The target was UPF0301 protein HMPREF9371_0259, from Neisseriaceae.

Target sequence: MLFIVSARKPNMNLSNHFLIAMPDMRDPFFSGSVVYVCDYSDEGATGVVINKPSPLPVRKVLESMQHRVPPYFAEGYVLVGGPVQTDRGFLLHTPAGSWKSSLAVNNEIALTSSDDILAHLEDEAQVHKALLFMGYSGWSPGQLEQELADNSWLTVPADLGIVFDLPHEARYDAAIKLLNIVPEQLGAGGHA

Starting minibinder: SKKERRIEFFREYLKNQVGKANFQFKILRLLLDHTEEEAKKKGLNTGDFPGLFKRIELLHKMFQASKDPKEKVEIWNEAVDIVADRAAEVL

Predicted complex (target, then binder):
Amino acid sequence: MLFIVSARKPNMNLSNHFLIAMPDMRDPFFSGSVVYVCDYSDEGATGVVINKPSPLPVRKVLESMQHRVPPYFAEGYVLVGGPVQTDRGFLLHTPAGSWKSSLAVNNEIALTSSDDILAHLEDEAQVHKALLFMGYSGWSPGQLEQELADNSWLTVPADLGIVFDLPHEARYDAAIKLLNIVPEQLGAGGHA
Amino acid sequence: SKKERRIEFFREYLKNQVGKANFQFKILRLLLDHTEEEAKKKGLNTGDFPGLFKRIELLHKMFQASKDPKEKVEIWNEAVDIVADRAAEVL
């Protein structure tokens, strides 16, 4: 009854981790994706895909809402974060701050869905780095754990430089390289 | 190209969003506006864009008026394809 019993990881928390889609991922949306996990609990998980840009510039969205475009969004594209609530924008940003509808990932990072943050994007003390998403990705209770058991994903603690400082096309390979830094710590649980 | 793959990914993503189509017509119009802007920068002919905007507006009204789920999907897919096709030519 060895590793089957140990697969119950009572203190596992995947918040602030990457899920890296295995090459044989069959879901067309998630194939080739890297997910940043924003929330992980007994109620399920919430995340955003960080490496699938749309053709729509963030500039166009902000201008249509009559907001100023900070320099870090001058050339950026809206990312397709997932298939849930695709009629809403979500901003992943640091610092976490205090916004009307905000899910703190930890003390440094939050996912905000309220539009109050949009007037403050040029204030570096309030929003230092950000990505804009259309929709998000969700897992029902037990669903992500089953997908991990099926070897659909590799997991690794997130690196915020990968999230905010790399172009989207470099993020998958960079996330994979994180696994190579600590292979012993990723032994039997590397796919989770 | 990378831009073509991005557009094809987004076409399929939008087609799966027919339940959110009323909102997503705003996204289509923003993408069409961006496409026109880029076409002008590239010196391409933009004479068709007023007609394309009018056609998207008509399709949106037809979508809202339809009571047939299959017809709604067809209208939505046509709107997505119109914008994605022109984006693929320009972007």
């Amino acid at each position: 009854m060895l590793f089957i019993v140990s697969a119950r990881k009572p203190n596992m928390n995947l918040s602030n981790h990457f899920l890296i889609a295995m090459p044989d991922m069959r879901d067309p949306f998630f194939s080739g994706s890297v997910v940043y996990v924003c929330d992980y609990s007994d109620e399920g998980a919430t995340g955003v895909v960080i490496n699938k840009p749309s053709p729509l510039p963030v500039r166009k969205v902000l201008e249509s809402m009559q907001h100023r475009v900070p320099p870090y969004f001058a050339e950026g594209y809206v990312l397709v974060g997932g298939p849930v609530q695709t009629d809403r924008g979500f901003l992943l940003h640091t610092p976490a701050g205090s916004w009307k509808s905000s899910l703190a990932v930890n003390n440094e990072i939050a996912l905000t869905s309220s539009d109050d943050i949009l007037a403050h994007l040029e204030d570096e003390a309030q929003v230092h780095k950000a990505l804009l998403f259309m929709g998000y990705s969700g897992w029902s209770p037990g669903q992500l754990e089953q997908e991990l058991a099926d070897n659909s994903w590799l997991t690794v603690p997130a690196d915020l430089g990968i999230v905010f400082d790399l172009p989207h096309e470099a993020r998958y390979d960079a996330a994979i390289k994180l696994l190579n830094i600590v292979p012993e710590q990723l032994g039997a649980g590397g796919h989770a | 190209s990378k831009k073509e793959r991005r557009i094809e990914f987004f076409r399929e993503y939008l087609k799966n969003q027919v339940g959110k189509a009323n909102f997503q017509f705003k996204i289509l119009r923003l993408l069409l506006d961006h496409t026109e802007e880029e076409a002008k920068k590239k010196g391409l002919n933009t004479g068709d864009f007023p007609g394309l905007f009018k056609r998207i507006e008509l399709l949106h009204k037809m979508f809202q008026a339809s009571k047939d789920p299959k017809e709604k999907v067809e209208i939505w897919n046509e709107a997505v394809d119109i914008v994605a096709d022109r984006a693929a030519e320009v972007l």

All structures and outcomes below were computed, and none was verified by measurement.

The first candidate applied Y13D/L31V to the starting design, the initial template. Binder Tyr13 had contacted target Phe29, Val80, Thr86 and Met134 and hydrogen-bonded to the Gly82 backbone, while Leu31 lay against target Pro55. Predicted binding was greatly weakened. Val31 reached target Pro55 and Leu56, but Asp13 only grazed the surface, and binder Phe10 lost most of its packing. A short carboxylate probably suited this largely nonpolar patch poorly.

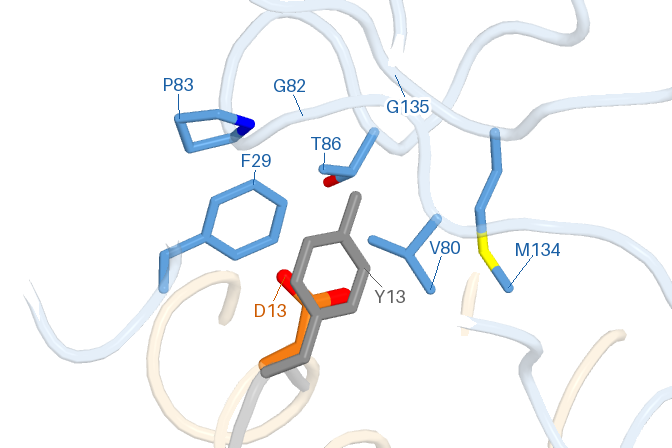
Y13D near target Phe29, Val80, Thr86 and Met134, with the old side chain gray, the new one orange and target residues blue. Each close-up shows one of several predicted models, with close polar atoms joined by dashes; some don't hold up in repeat predictions, and the text doesn't count them.

F9Y/H34D changed binder Phe9, which rested on target Phe29, Lys52 and Val80, and binder His34, which met target Pro57 and Lys60. The candidate was likely on par with the template, which was retained. Both new residues preserved the packing. Tyr9 added a hydrogen bond to the target Phe29 backbone and Asp34 a salt bridge to target Arg59, without evident benefit.

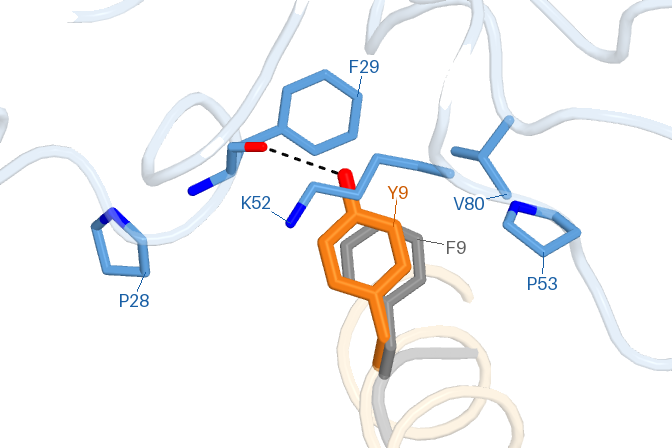
F9Y beside target Phe29, Lys52 and Val80.

F9Y alone altered the same ring against target Phe29, Lys52 and Val80. It was predicted to leave the binder about equally potent and was not kept. The backbone hydrogen bond reappeared, perhaps only repaying the cost of taking the hydroxyl out of water.

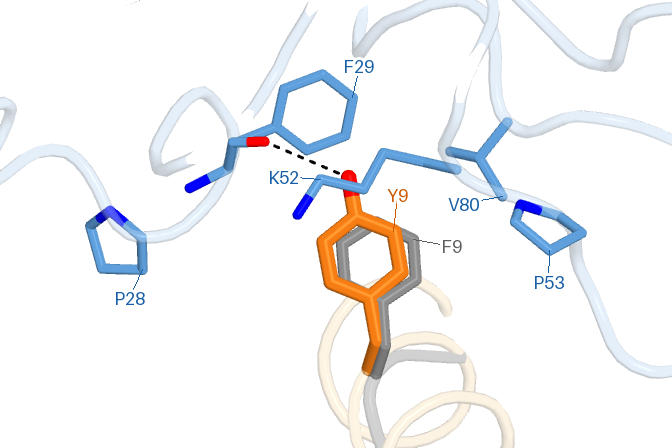
F9Y with target Pro28, Phe29, Lys52, Pro53 and Val80.

F9Q/E37W replaced that ring along with binder Glu37, which formed salt bridges with target Arg59 and Lys60. In the model, this candidate underperformed the template. Gln9 held no lasting contact, and Trp37 merely brushed Lys60. Lost aromatic packing, lost charge pairing or both could have been responsible.

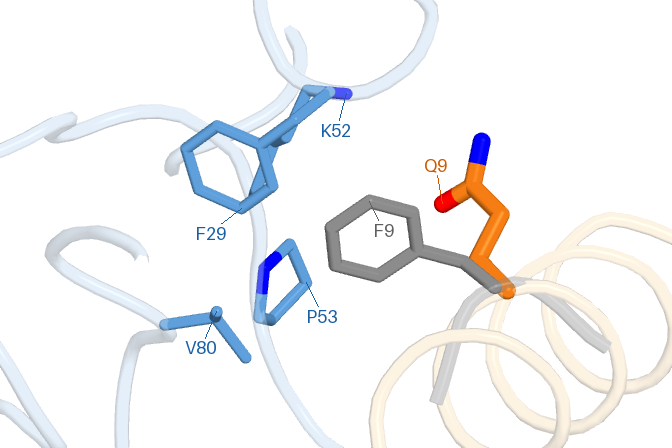
F9Q near target Phe29, Lys52 and Val80.

H34V exchanged the binder histidine lying against target Pro57 and Lys60. As modeled, it appeared to impair binding. Val34 kept both partners, and binder Leu31 gained target Leu56, but Ile27 lost target Met134 and Leu30 lost target Ser64. The branched valine may have altered how the second helix sat.

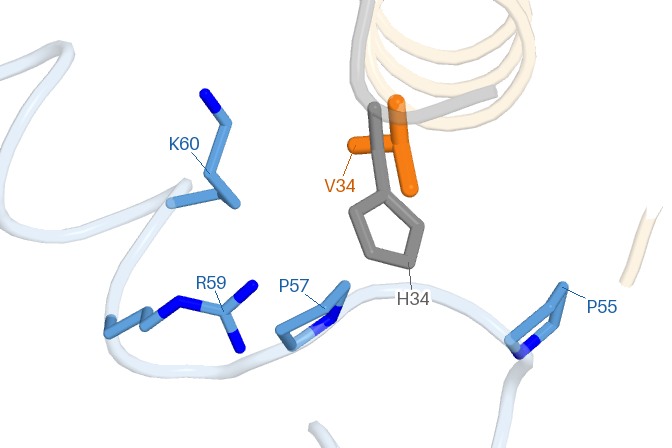
H34V beside target Pro57, Arg59 and Lys60.

L31K put lysine where the binder's leucine had touched target Pro55. The expectation was that it weakened binding severely. No reliable bound arrangement emerged, so new contacts could not be assigned. A charge was probably costly against the nonpolar proline ring.

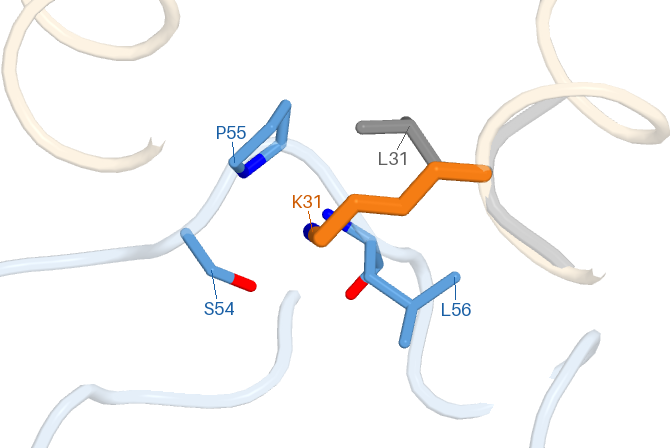
L31K overlaid on the template's pose, with target Ser54, Pro55 and Leu56.

K2H/K20H replaced binder Lys2, which skimmed target Glu169, and Lys20, a loop residue salt-bridged to target Asp87. Predicted binding was essentially unchanged, and the template stayed. His2 remained marginal, while His20 touched Asp87 without the salt bridge, suggesting that this ion pair was dispensable.

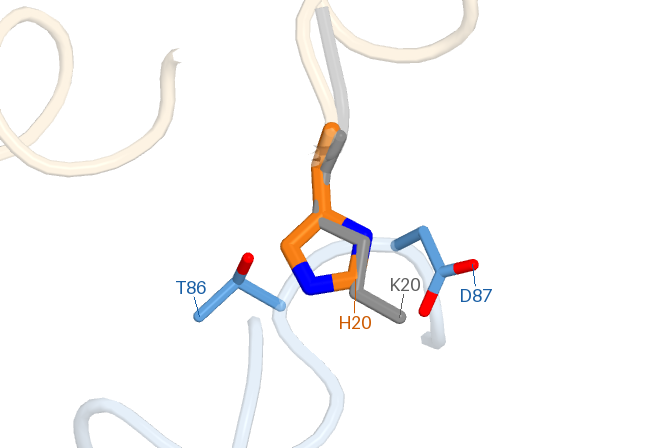
K20H near target Thr86 and Asp87.

I7M/F9L changed two residues of the binder's first helix: Ile7, on target Pro55, and Phe9, on target Phe29, Lys52 and Val80. This was likely a far poorer binder than the template. Met7 still met Pro55, but binder Arg6 lost that contact, and Leu9 found no stable partner. Position 9 seemed to need an aromatic ring's reach, although the methionine's share was not isolated.

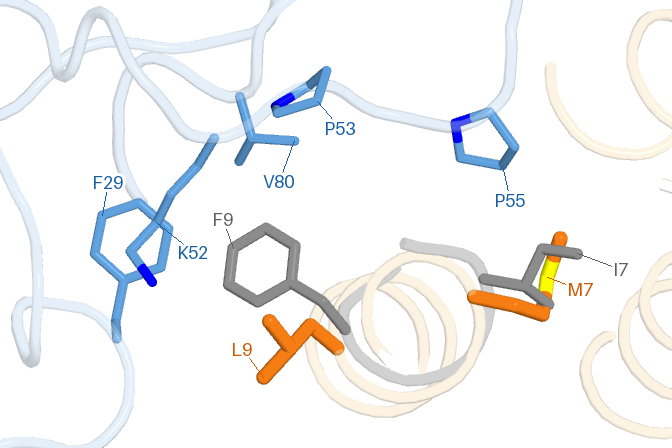
F9L and I7M with target Phe29, Lys52, Pro55 and Val80.

K20E/H34Q altered the binder lysine paired with target Asp87 and the histidine on target Pro57 and Lys60. The changes were predicted to render the binder less potent. Gln34 preserved the packing and binder Leu30 gained target Lys60, but Glu20 placed a negative charge beside Asp87. Repulsion was a plausible cause, though Gln34 may have contributed.

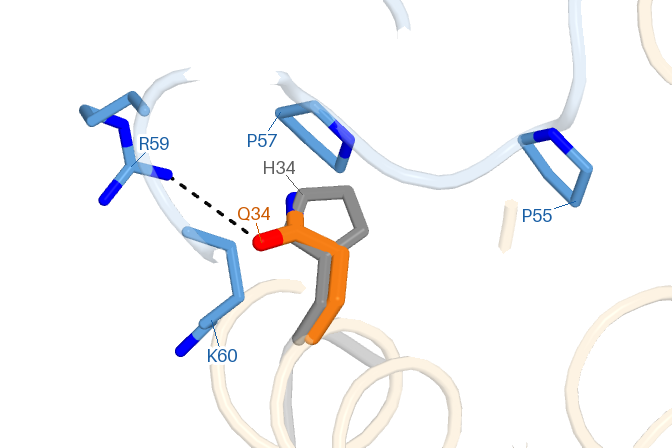
H34Q beside target Pro57, Arg59 and Lys60.

Y13D/K20F replaced the binder tyrosine spanning target Phe29, Val80, Thr86 and Met134, plus the lysine at target Asp87. Computationally, the candidate fell far short of the template. Its placement on the target was too uncertain to read. Both candidates carrying Asp13 had fared badly, which implicated the missing tyrosine without isolating it.

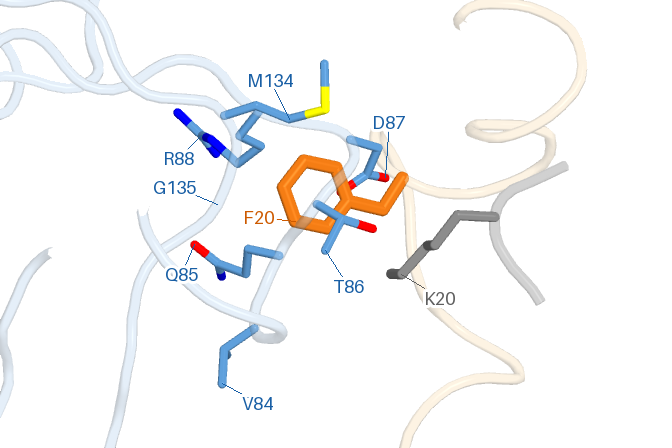
K20F overlaid on the template's pose, near target Gln85, Thr86 and Asp87.

L58E changed a leucine in the binder's third helix that had no persistent target contact. In the model it appeared to enhance binding, and this candidate became the template. Glu58 made no lasting contact either, so the interface did not explain the gain.

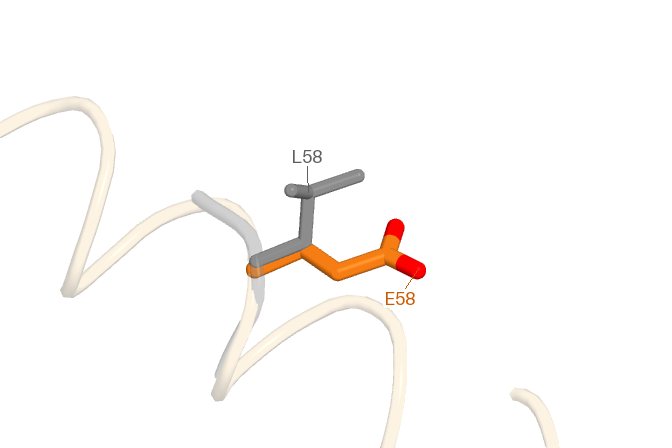
L58E, with no target residue close enough to be drawn.

F10L/L31A shrank binder Phe10, which lay on target Ser54, Pro55, Val80 and Met134, and binder Leu31, which also touched Pro55. The prediction was much weaker binding than with the L58E template. No dependable complex was obtained. Trimming both side chains probably left the surface around Pro55 poorly covered.

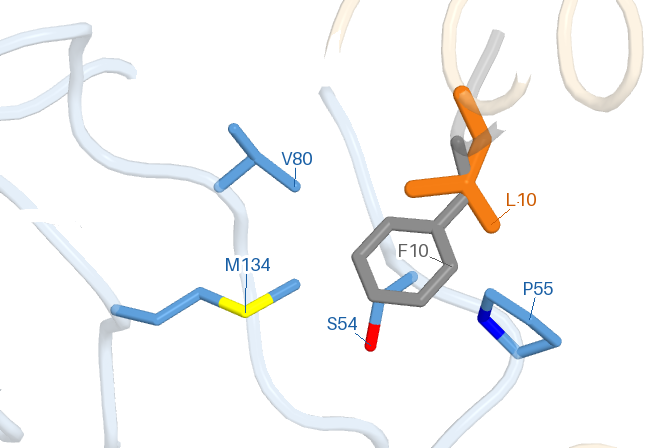
F10L with target Ser54, Pro55, Val80 and Met134.

F10N changed only the phenylalanine bridging target Ser54, Pro55, Val80 and Met134. Computed binding was sharply weakened relative to the template. Again the binder could not be placed with confidence. Together with the leucine candidate, this suggested that the site needed a large nonpolar ring.

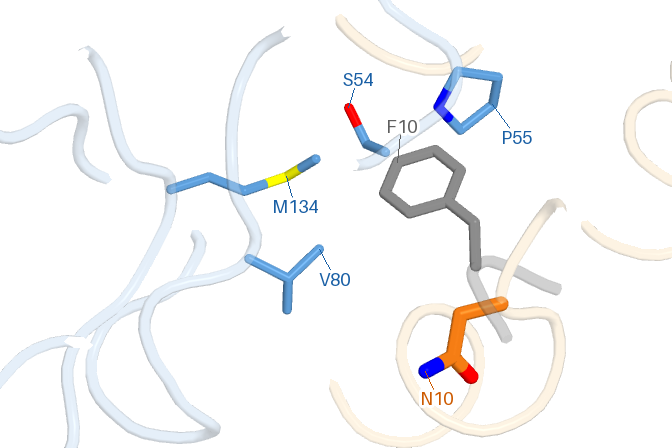
F10N near target Ser54, Pro55, Val80 and Met134.

K2E/F23G replaced binder Lys2, salt-bridged to target Glu169 in this template, and binder Phe23, which leaned on target Asp87. The candidate was likely a better binder, and both changes were carried forward. Glu2 hydrogen-bonded to target His168. Gly23 scarcely reached Asp87, which binder Gln24 now contacted, while binder Lys20 lost its salt bridge and Ile27 lost target Met134. The new hydrogen bond or the removal of a greasy ring beside a carboxylate may have helped.

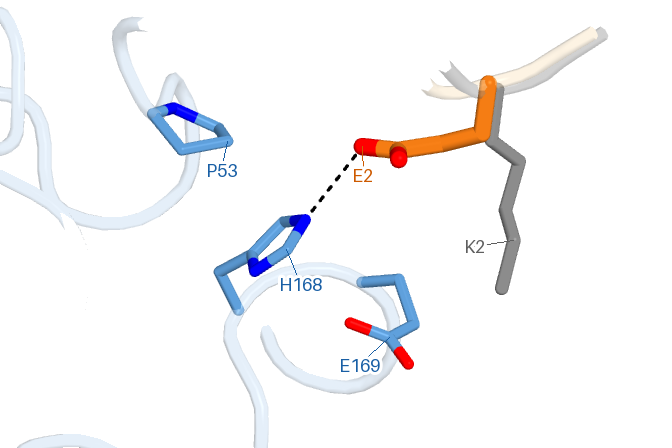
K2E with target Pro53, His168 and Glu169.

Q17S/Q24L changed binder Gln17, which touched target Thr86, and binder Gln24, which contacted target Thr86 and Asp87 and hydrogen-bonded to the threonine's backbone and side chain. The pair was predicted to make the binder more potent and entered the template. Ser17 kept the contact and added a hydrogen bond to Thr86, Leu24 rested on Asp87, and binder Ile27 regained target Met134. A better local fit may have outweighed the lost glutamine bonds, but neither change was tested alone.

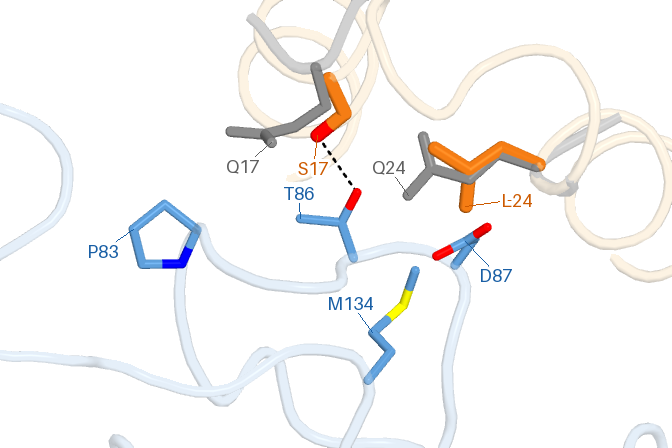
Q24L and Q17S near target Pro83, Thr86, Asp87 and Met134.

The best design of the series carried K2E/Q17S/F23G/Q24L/L58E and was predicted to bind far better than the start, with a confidently modeled interface.

Final sequence: SEKERRIEFFREYLKNSVGKANGLFKILRLLLDHTEEEAKKKGLNTGDFPGLFKRIEELHKMFQASKDPKEKVEIWNEAVDIVADRAAEVL

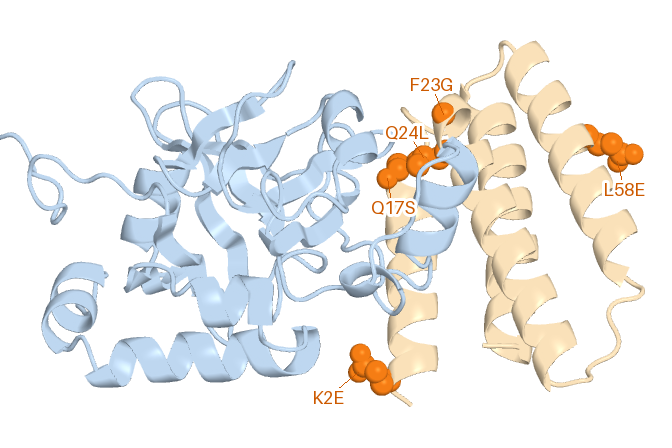
The final complex, with the target pale blue, the binder pale orange and side chains differing from the start as orange spheres.

Overall, the predictions favored aromatic residues at binder positions 9, 10 and 13, covering target Phe29, Pro55, Val80 and Met134. Position 9 accepted Phe or Tyr, while Phe10 and Tyr13 were best retained, the tyrosine bonding to the target backbone at Gly82 and Met134. Nonpolar binder Ile7, Ile27 and Leu31 extended the packing around target Pro55 and Leu56.

At the edges, they favored His or Asp at binder position 34, and the best design kept Asp33 and Glu37 facing the target's basic Arg59 and Lys60 patch. Near target Thr86 and Asp87, small polar Ser17 was preferred jointly with Leu24, and Gly23 jointly with the distant Glu2. Binder Glu58 helped from outside the interface. The predictions argued against Asn10, Lys31 and Val34 in the binder and, from paired changes only, against Asp13, a nonaromatic residue at position 9, and an acid at position 20 beside target Asp87.